Side-chain changes in a minibinder against Shewanella FliJ

The target is the flagellar protein FliJ from Shewanella.

Target sequence: MKQLLILCQQEEKKLGRLGNQRADAQTRVTENHKQRQAIDNMLNEYHGSSSHRVNPLLLQNNANLLSTLKPLQNKLDKQEVLLQREHQRMDGLWRRQLGRQKGLSWLYEQRKSEQRKAIDAQEQKQLDDLSSRYQNQG

Starting binder: MTEEDKKEVKRLKKQIAEAVDELRDKIYREIKDNPGIPESQMSFFRFIFRLIDLFESFIKGPEDDIPILKKFLKLLRSAIRSV

The two are predicted to dock like this:
Amino acid sequence: MKQLLILCQQEEKKLGRLGNQRADAQTRVTENHKQRQAIDNMLNEYHGSSSHRVNPLLLQNNANLLSTLKPLQNKLDKQEVLLQREHQRMDGLWRRQLGRQKGLSWLYEQRKSEQRKAIDAQEQKQLDDLSSRYQNQG
Amino acid sequence: MTEEDKKEVKRLKKQIAEAVDELRDKIYREIKDNPGIPESQMSFFRFIFRLIDLFESFIKGPEDDIPILKKFLKLLRSAIRSV
């Protein structure tokens, strides 16, 4: 009983750590998506409006902008694949640990219930034995 | 990544943060001092603020690509000269 409870507690702590790692991996995916959306929106604004608002300063800044944002866009696209794979890996580990924790918790509760039933049966037998002795003394 | 590279990333991020603050202040000053600013120039300023927000999100995170950080700084300094 004590060793099984310790194992349940250990697996629950592991589940908490994996849950945190899973949440961190999800946050990185979300942030990557937000940054990619911002870059896409800025590049679309550049393409959609540049012919009507061209002046020499905007042309120079647009060339510098493209030379900066396009490599960053490519990097974030590659990173999205890696970040999604890491989240999937953490989710898999978390789900496996969840199954282990649930299985151990179920086993612990079964043994605890069986011990309670055994105690109750012994207490009832002792009460029955005492009742029989009093009836015979009559 | 080397300790020299880590030191360079930290230095570049600090310089980018300083350039962001300088650009933001310069744009605020231009708007304050010129109440008749054309809509085309205001549209350009609003675009620069979005760019600044994007760069801030990168320097607060784990970005460590030195060539990209150098490009951020170059673009910000060019924008400062343009305002």

All structures here are computer models of target and binder together, and all outcomes are predictions from them, not measurements.

The first mutant, R to G at position 50 and E to K at position 63, is predicted to bind more weakly than the reference (the best design so far, initially the starting binder). Binder R50, in helix 2, loses its salt bridge to target E45. Loop residue 63 trades its salt bridge to target K75 for a hydrogen bond to Q35 and contacts with L76 and Q79, which apparently don't compensate.

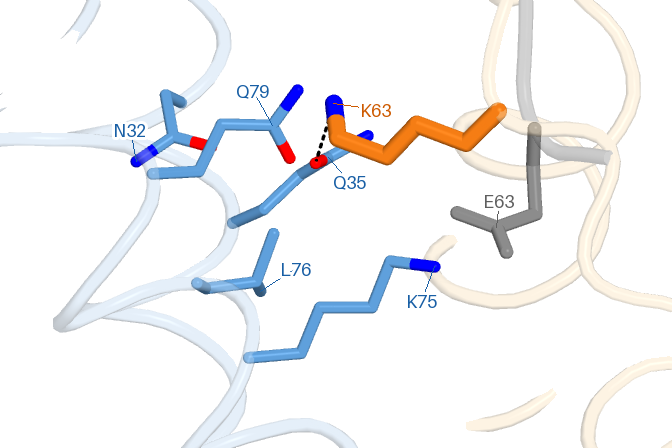
E to K at binder position 63, with the old side chain gray, the new one orange, and target residues including Q35, K75, L76 and Q79 blue. Only one of the repeated predictions is pictured each time, with dashes for its possible hydrogen bonds; a bond that most other predictions lack is treated as absent in the text.

Carrying F to L at position 58 and L to Y at position 75, the modeled complex appears less stable than the reference. In helix 2, the smaller residue 58 keeps target Q35 and L72 but loses L76. In helix 3, the tyrosine touches target N61 in place of T68. Binder D65 also loses its salt bridge to target K75. Either change could be responsible.

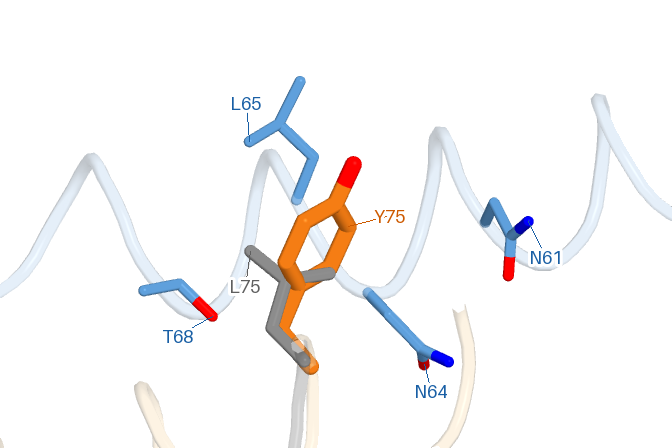
L to Y at binder position 75, with target N61, N64, L65 and T68.

Given L to Q at position 75 and S to Y at position 78, the binder is expected to bind worse than the reference. The glutamine adds a hydrogen bond to target N64, while the tyrosine lies against target N61 without serine's hydrogen bond. The binder shifts, perhaps to accommodate the ring, and its L54 and S57 lose hold of target Q35.

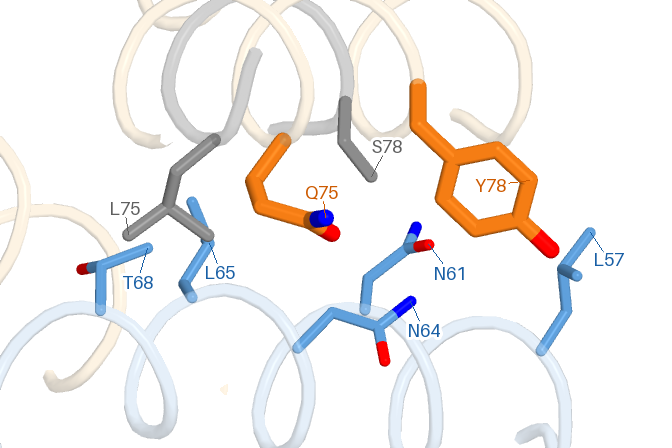
L to Q at binder position 75 and S to Y at 78, with target N61, N64, L65 and T68.

For F to L at position 58 and E to D at position 63, predicted binding falls below the reference. This time the leucine keeps target Q35, L72 and L76, and the aspartate still pairs with target K75. The cost may lie elsewhere, since binder D65 loses its salt bridge to that lysine and binder F47 and F72 lose target E45 and L72, respectively.

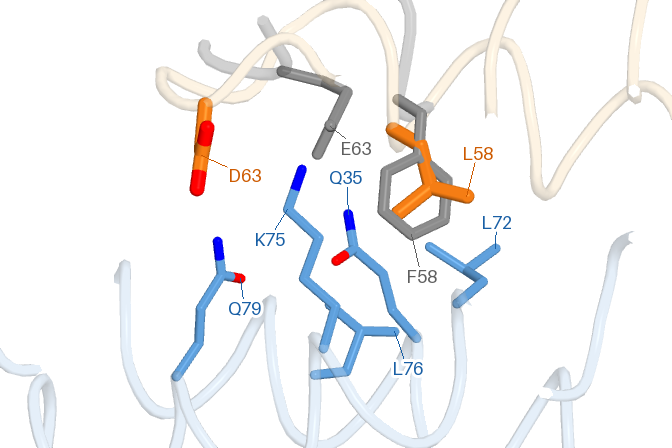
F to L at binder position 58 and E to D at 63, with target Q35, L72, K75 and L76.

With L to I at position 51 and L to Y at position 54, the modeled binder holds far less tightly than the reference. Both helix 2 leucines originally rest against target M42, and binder L54 also reaches target Q35 and I39. The mutant cannot be placed reliably, so its contacts are unknown. Possibly this nonpolar patch cannot accommodate the altered branching or the large ring.

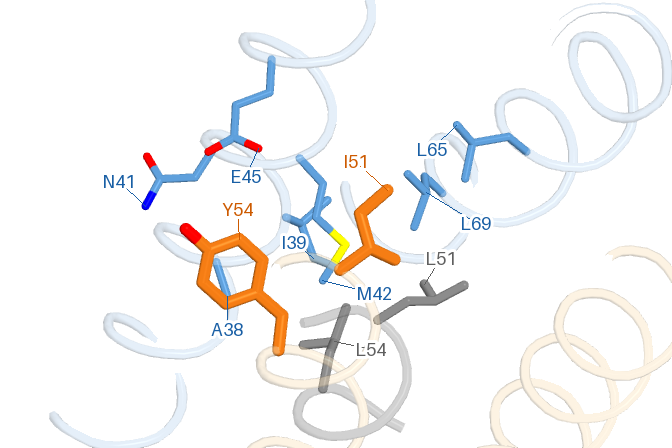
L to I at binder position 51 and L to Y at 54, with target A38, I39, M42 and L65.

The mutant with F to T at position 58 and E to D at position 63 is computed to bind more weakly than the reference. The salt bridge to target K75 survives, but threonine only grazes target L72, where phenylalanine covers Q35, L72 and L76. A hydroxyl may suit those leucines poorly, though the shorter acid could also contribute.

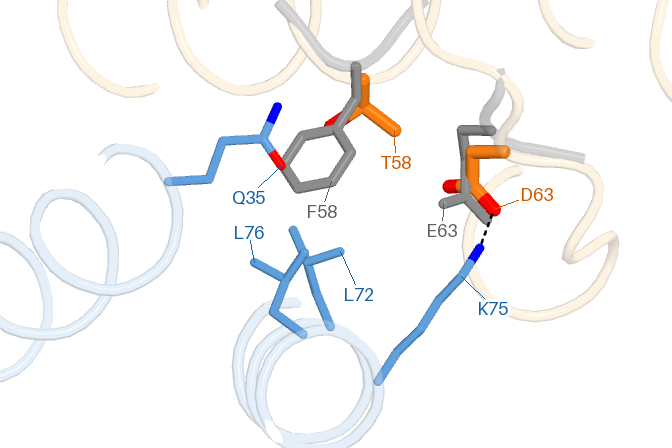
F to T at binder position 58 and E to D at 63, with target Q35, L72, K75 and L76.

Carrying E to M at position 63 and A to F at position 79, the complex is predicted to be more stable than the reference. Methionine gives up the salt bridge and lies against target K75, whose long hydrocarbon stem can suit a nonpolar partner. In helix 3, phenylalanine reaches target N61, where alanine has no lasting contact. Either could help, and both carry forward into the new reference.

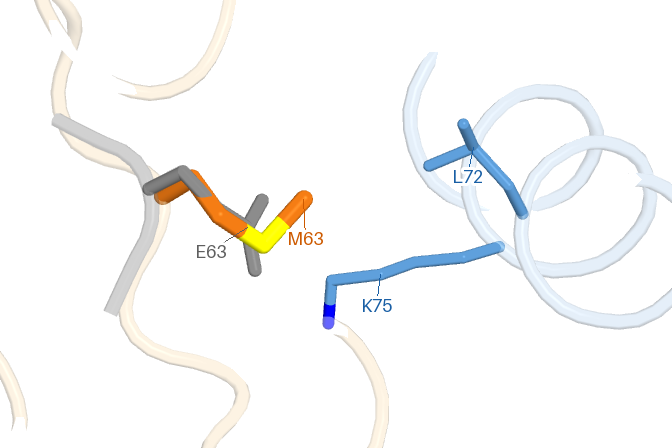
E to M at binder position 63, with target L72 and K75.

If the binder gets S to R at position 43 and F to S at position 79, it is expected to bind about like the reference, which stays. Residue 43, in helix 2, loses faint contacts with target E45 and S51, and serine 79 hardly reaches target N61. The ring seems dispensable, hinting that binder M63 matters more in the previous gain.

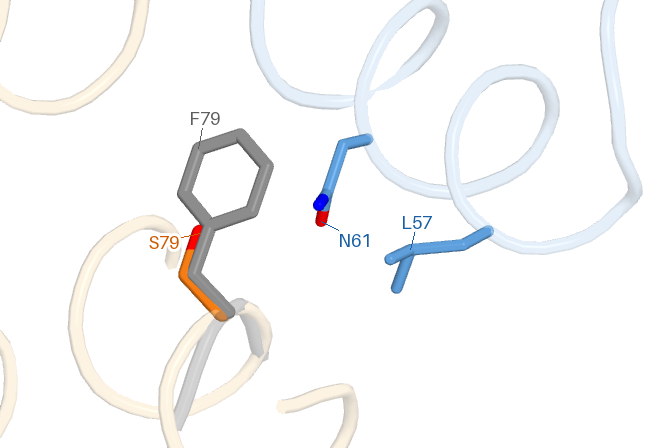
F to S at binder position 79, with target L57 and N61.

For F to E at position 47 and K to L at position 71, the prediction is a large drop in binding from the reference. Binder F47, in helix 2, sits among target M42, E45, L58 and L65. Glutamate puts a negative charge in this mostly nonpolar site, right beside target E45, and is the likelier culprit. However, leucine 71 in helix 3 also loses a hydrogen bond to the target's S67 backbone, while still touching T68.

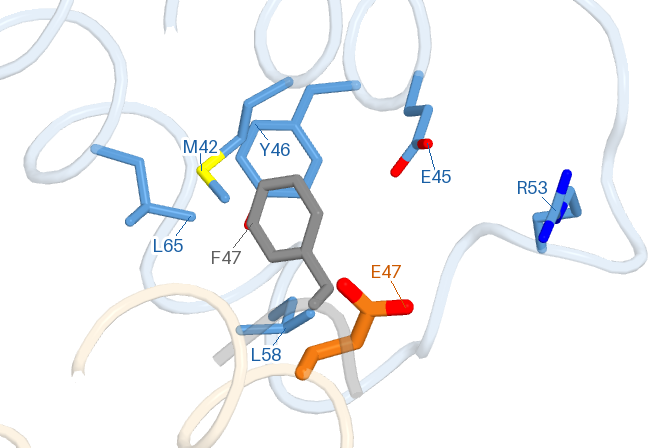
F to E at binder position 47, with target M42, E45, Y46, L58 and L65.

With F to Q at position 44 and F to M at position 72, the binder is predicted to bind more tightly than the reference. Glutamine, in helix 2, keeps the ring's contacts with target N55, L57 and L58 and adds a hydrogen bond to N55. Methionine, in helix 3, makes lighter contact than phenylalanine with target T68 and L72. The pairing of amides is a plausible source of the gain, but it isn't isolated. Both changes join the reference.

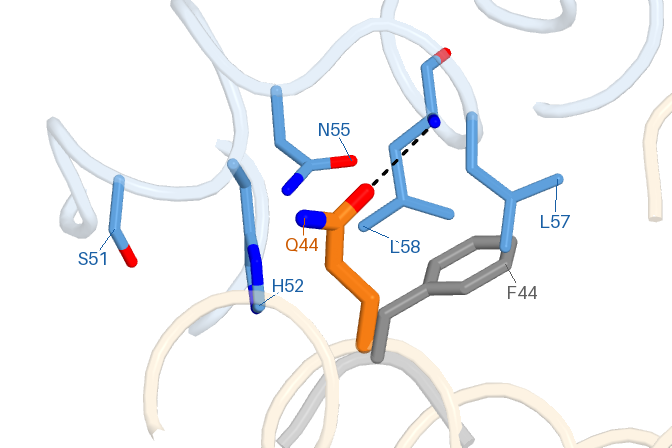
F to Q at binder position 44, with target N55, L57 and L58.

The mutant with I to L at position 52 and F to V at position 58 is computed to bind more strongly than the reference. Residue 52, in helix 2, has no consistent target contact either way. Valine keeps target Q35 but gives up I39, L72 and L76, while binder S57 engages target Q35 more fully and binder P62 reaches target Q79. Together the changes may let this region settle better, and both are kept.

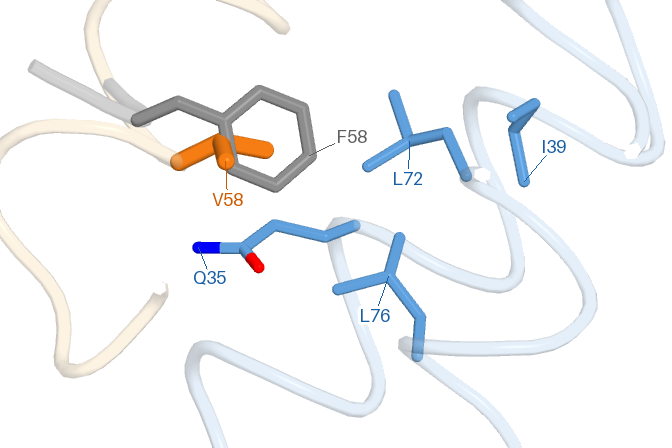
F to V at binder position 58, with target Q35, I39, L72 and L76.

Carrying F to I at position 55 and K to V at position 71, the modeled complex appears about as stable as the reference, so neither is kept. Residue 55, in helix 2, loses only glancing contacts with target T68, L69 and L72. Valine retains its contact and backbone hydrogen bond with target T68, suggesting that lysine's bond to target S67 is expendable.

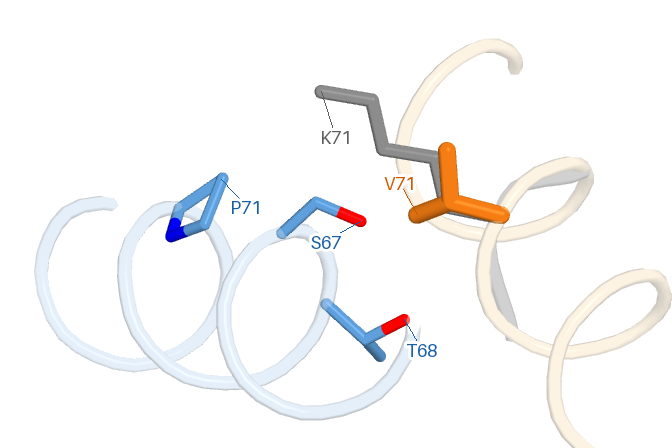
K to V at binder position 71, with target S67, T68 and P71.

Given S to M at position 43 and M to N at position 72, the binder is expected to bind much like the reference, which stands. Methionine 43 makes fuller contact with target H52 than serine does, while residue 72 loosens against target T68. Both effects may be small, or they may cancel.

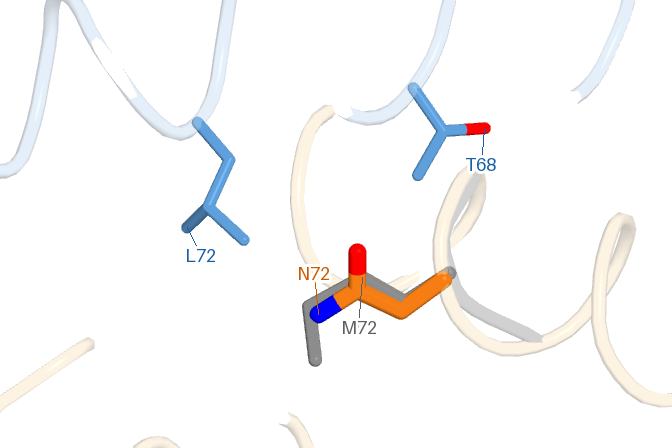
M to N at binder position 72, with target T68 and L72.

For S to Q at position 57 and V to Q at position 58, predicted binding decreases from the reference. Residue 57, in helix 2, loses its hydrogen bonds to target Q35. Glutamine 58 bonds to that residue instead and reaches target L72 and L76, but binder P62 and M63 lose their target contacts. The longer amides may disturb a close fit that serine and valine allow.

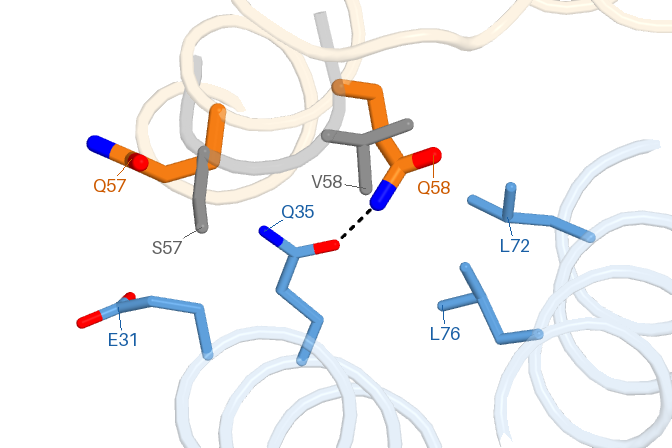
S to Q at binder position 57 and V to Q at 58, with target E31, Q35, L72 and L76.

With S to N at position 78 and S to A at position 82, the modeled binder holds about as tightly as the reference, and neither change is kept. Both helix 3 serines hydrogen bond to target N61, which their replacements only brush. Such bonds may be worth little because water can substitute for them.

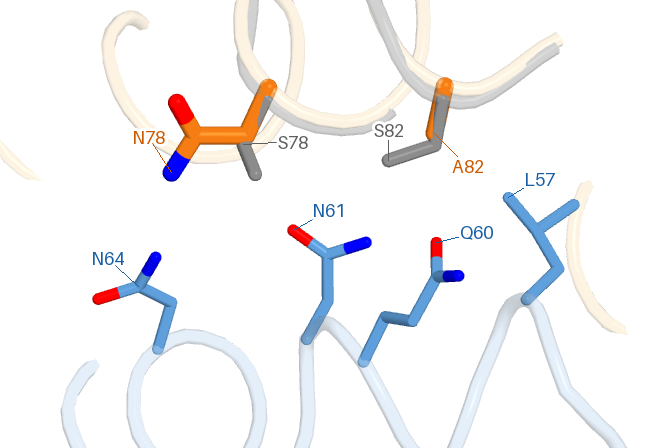
S to N at binder position 78 and S to A at 82, with target L57, Q60, N61 and N64.

The mutant with L to Q at position 54 and I to W at position 68 is predicted to bind more weakly than the reference. Glutamine stays beside target I39 and now hydrogen bonds to Q35. Tryptophan, in helix 3, keeps target P71, L72 and K75 and adds a bond to the T68 backbone. Yet binder S57 loses its bonds to target Q35. That loss, or an amide against nonpolar surface, may outweigh the additions.

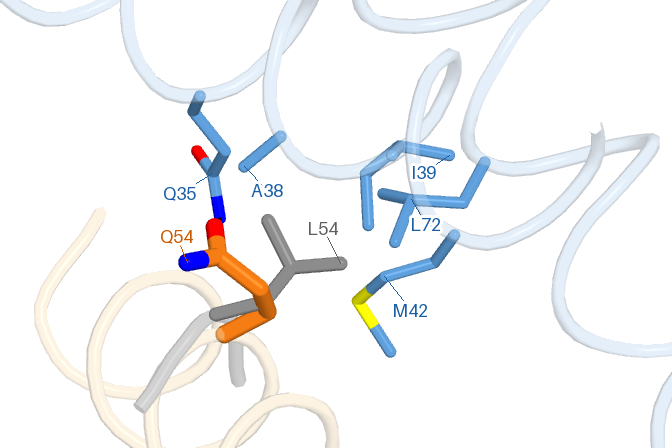
L to Q at binder position 54, with target Q35, A38, I39 and M42.

Carrying R to K at position 50 and V to L at position 83, the complex is computed to be about as stable as the reference, which stays. Lysine preserves the salt bridge to target E45 and adds contact with M42, while the binder's terminal residue still touches target L57. Similar chemistry seems to do a similar job.

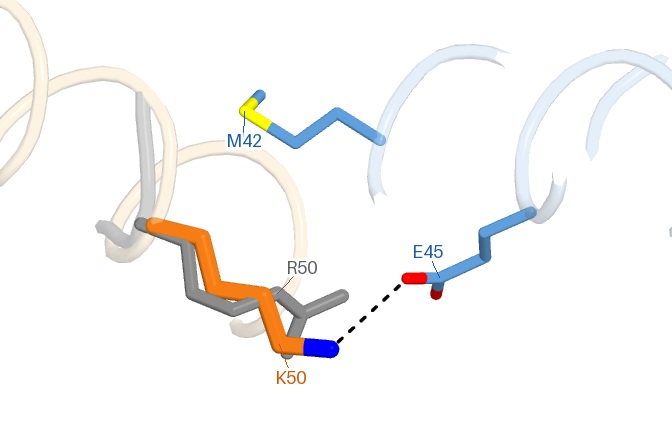
R to K at binder position 50, with target M42 and E45.

If the binder gets F to N at position 45 and R to G at position 50, it is expected to bind about as well as the reference, so neither is adopted. Helix 2 loses both a ring contact with target L57 and the salt bridge to target E45, while binder L54 picks up target M42. The contacts don't fully explain this tolerance. It does cast suspicion on lysine 63 in the first mutant, although the backgrounds differ.

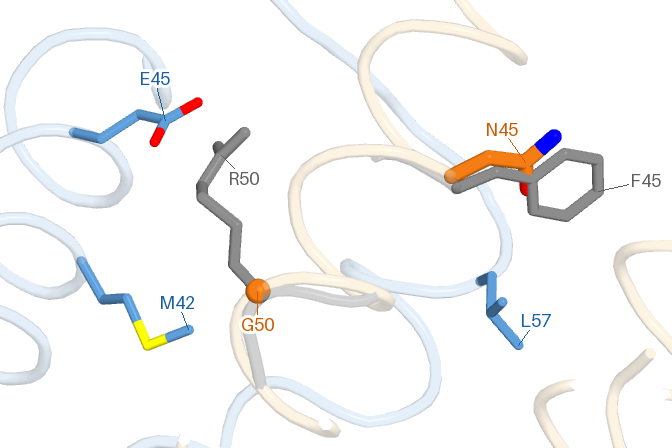
F to N at binder position 45 and R to G at 50, with target M42, E45 and L57.

The best design overall differs from the start by binder Q44, L52, V58, M63, M72 and F79. It is predicted to bind far better than the start, and its interface is modeled with confidence.

Final binder: MTEEDKKEVKRLKKQIAEAVDELRDKIYREIKDNPGIPESQMSQFRFIFRLLDLFESVIKGPMDDIPILKKMLKLLRSFIRSV

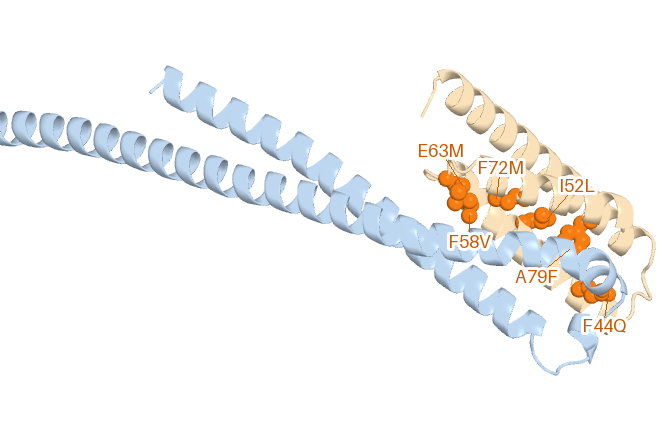
The whole final complex, with the target pale blue, the binder pale orange and side chains that differ from the start as orange spheres.

The predictions favor a largely nonpolar face across binder helices 2 and 3. Binder F47 and L51 cover target M42 and L65, binder L54 meets target Q35 and I39, binder I68 meets target P71, L72 and K75, and binder L75 meets target N64, L65 and T68. Around that core, they favor glutamine at 44 near target N55, small serine and valine at 57 and 58 beside target Q35, and methionine at 63 against target K75. Binder positions 43, 45, 50, 55, 71, 72, 78, 79, 82 and 83 look more forgiving.

The predictions disfavor an acid at binder position 47, polar or bulky replacements for the leucines at 54 and 75, and long amides at 57 and 58. Since the changes come in pairs, each preference is an inference, but preserving the nonpolar core and the fit around target Q35 appears to matter more than adding hydrogen bonds or keeping every salt bridge.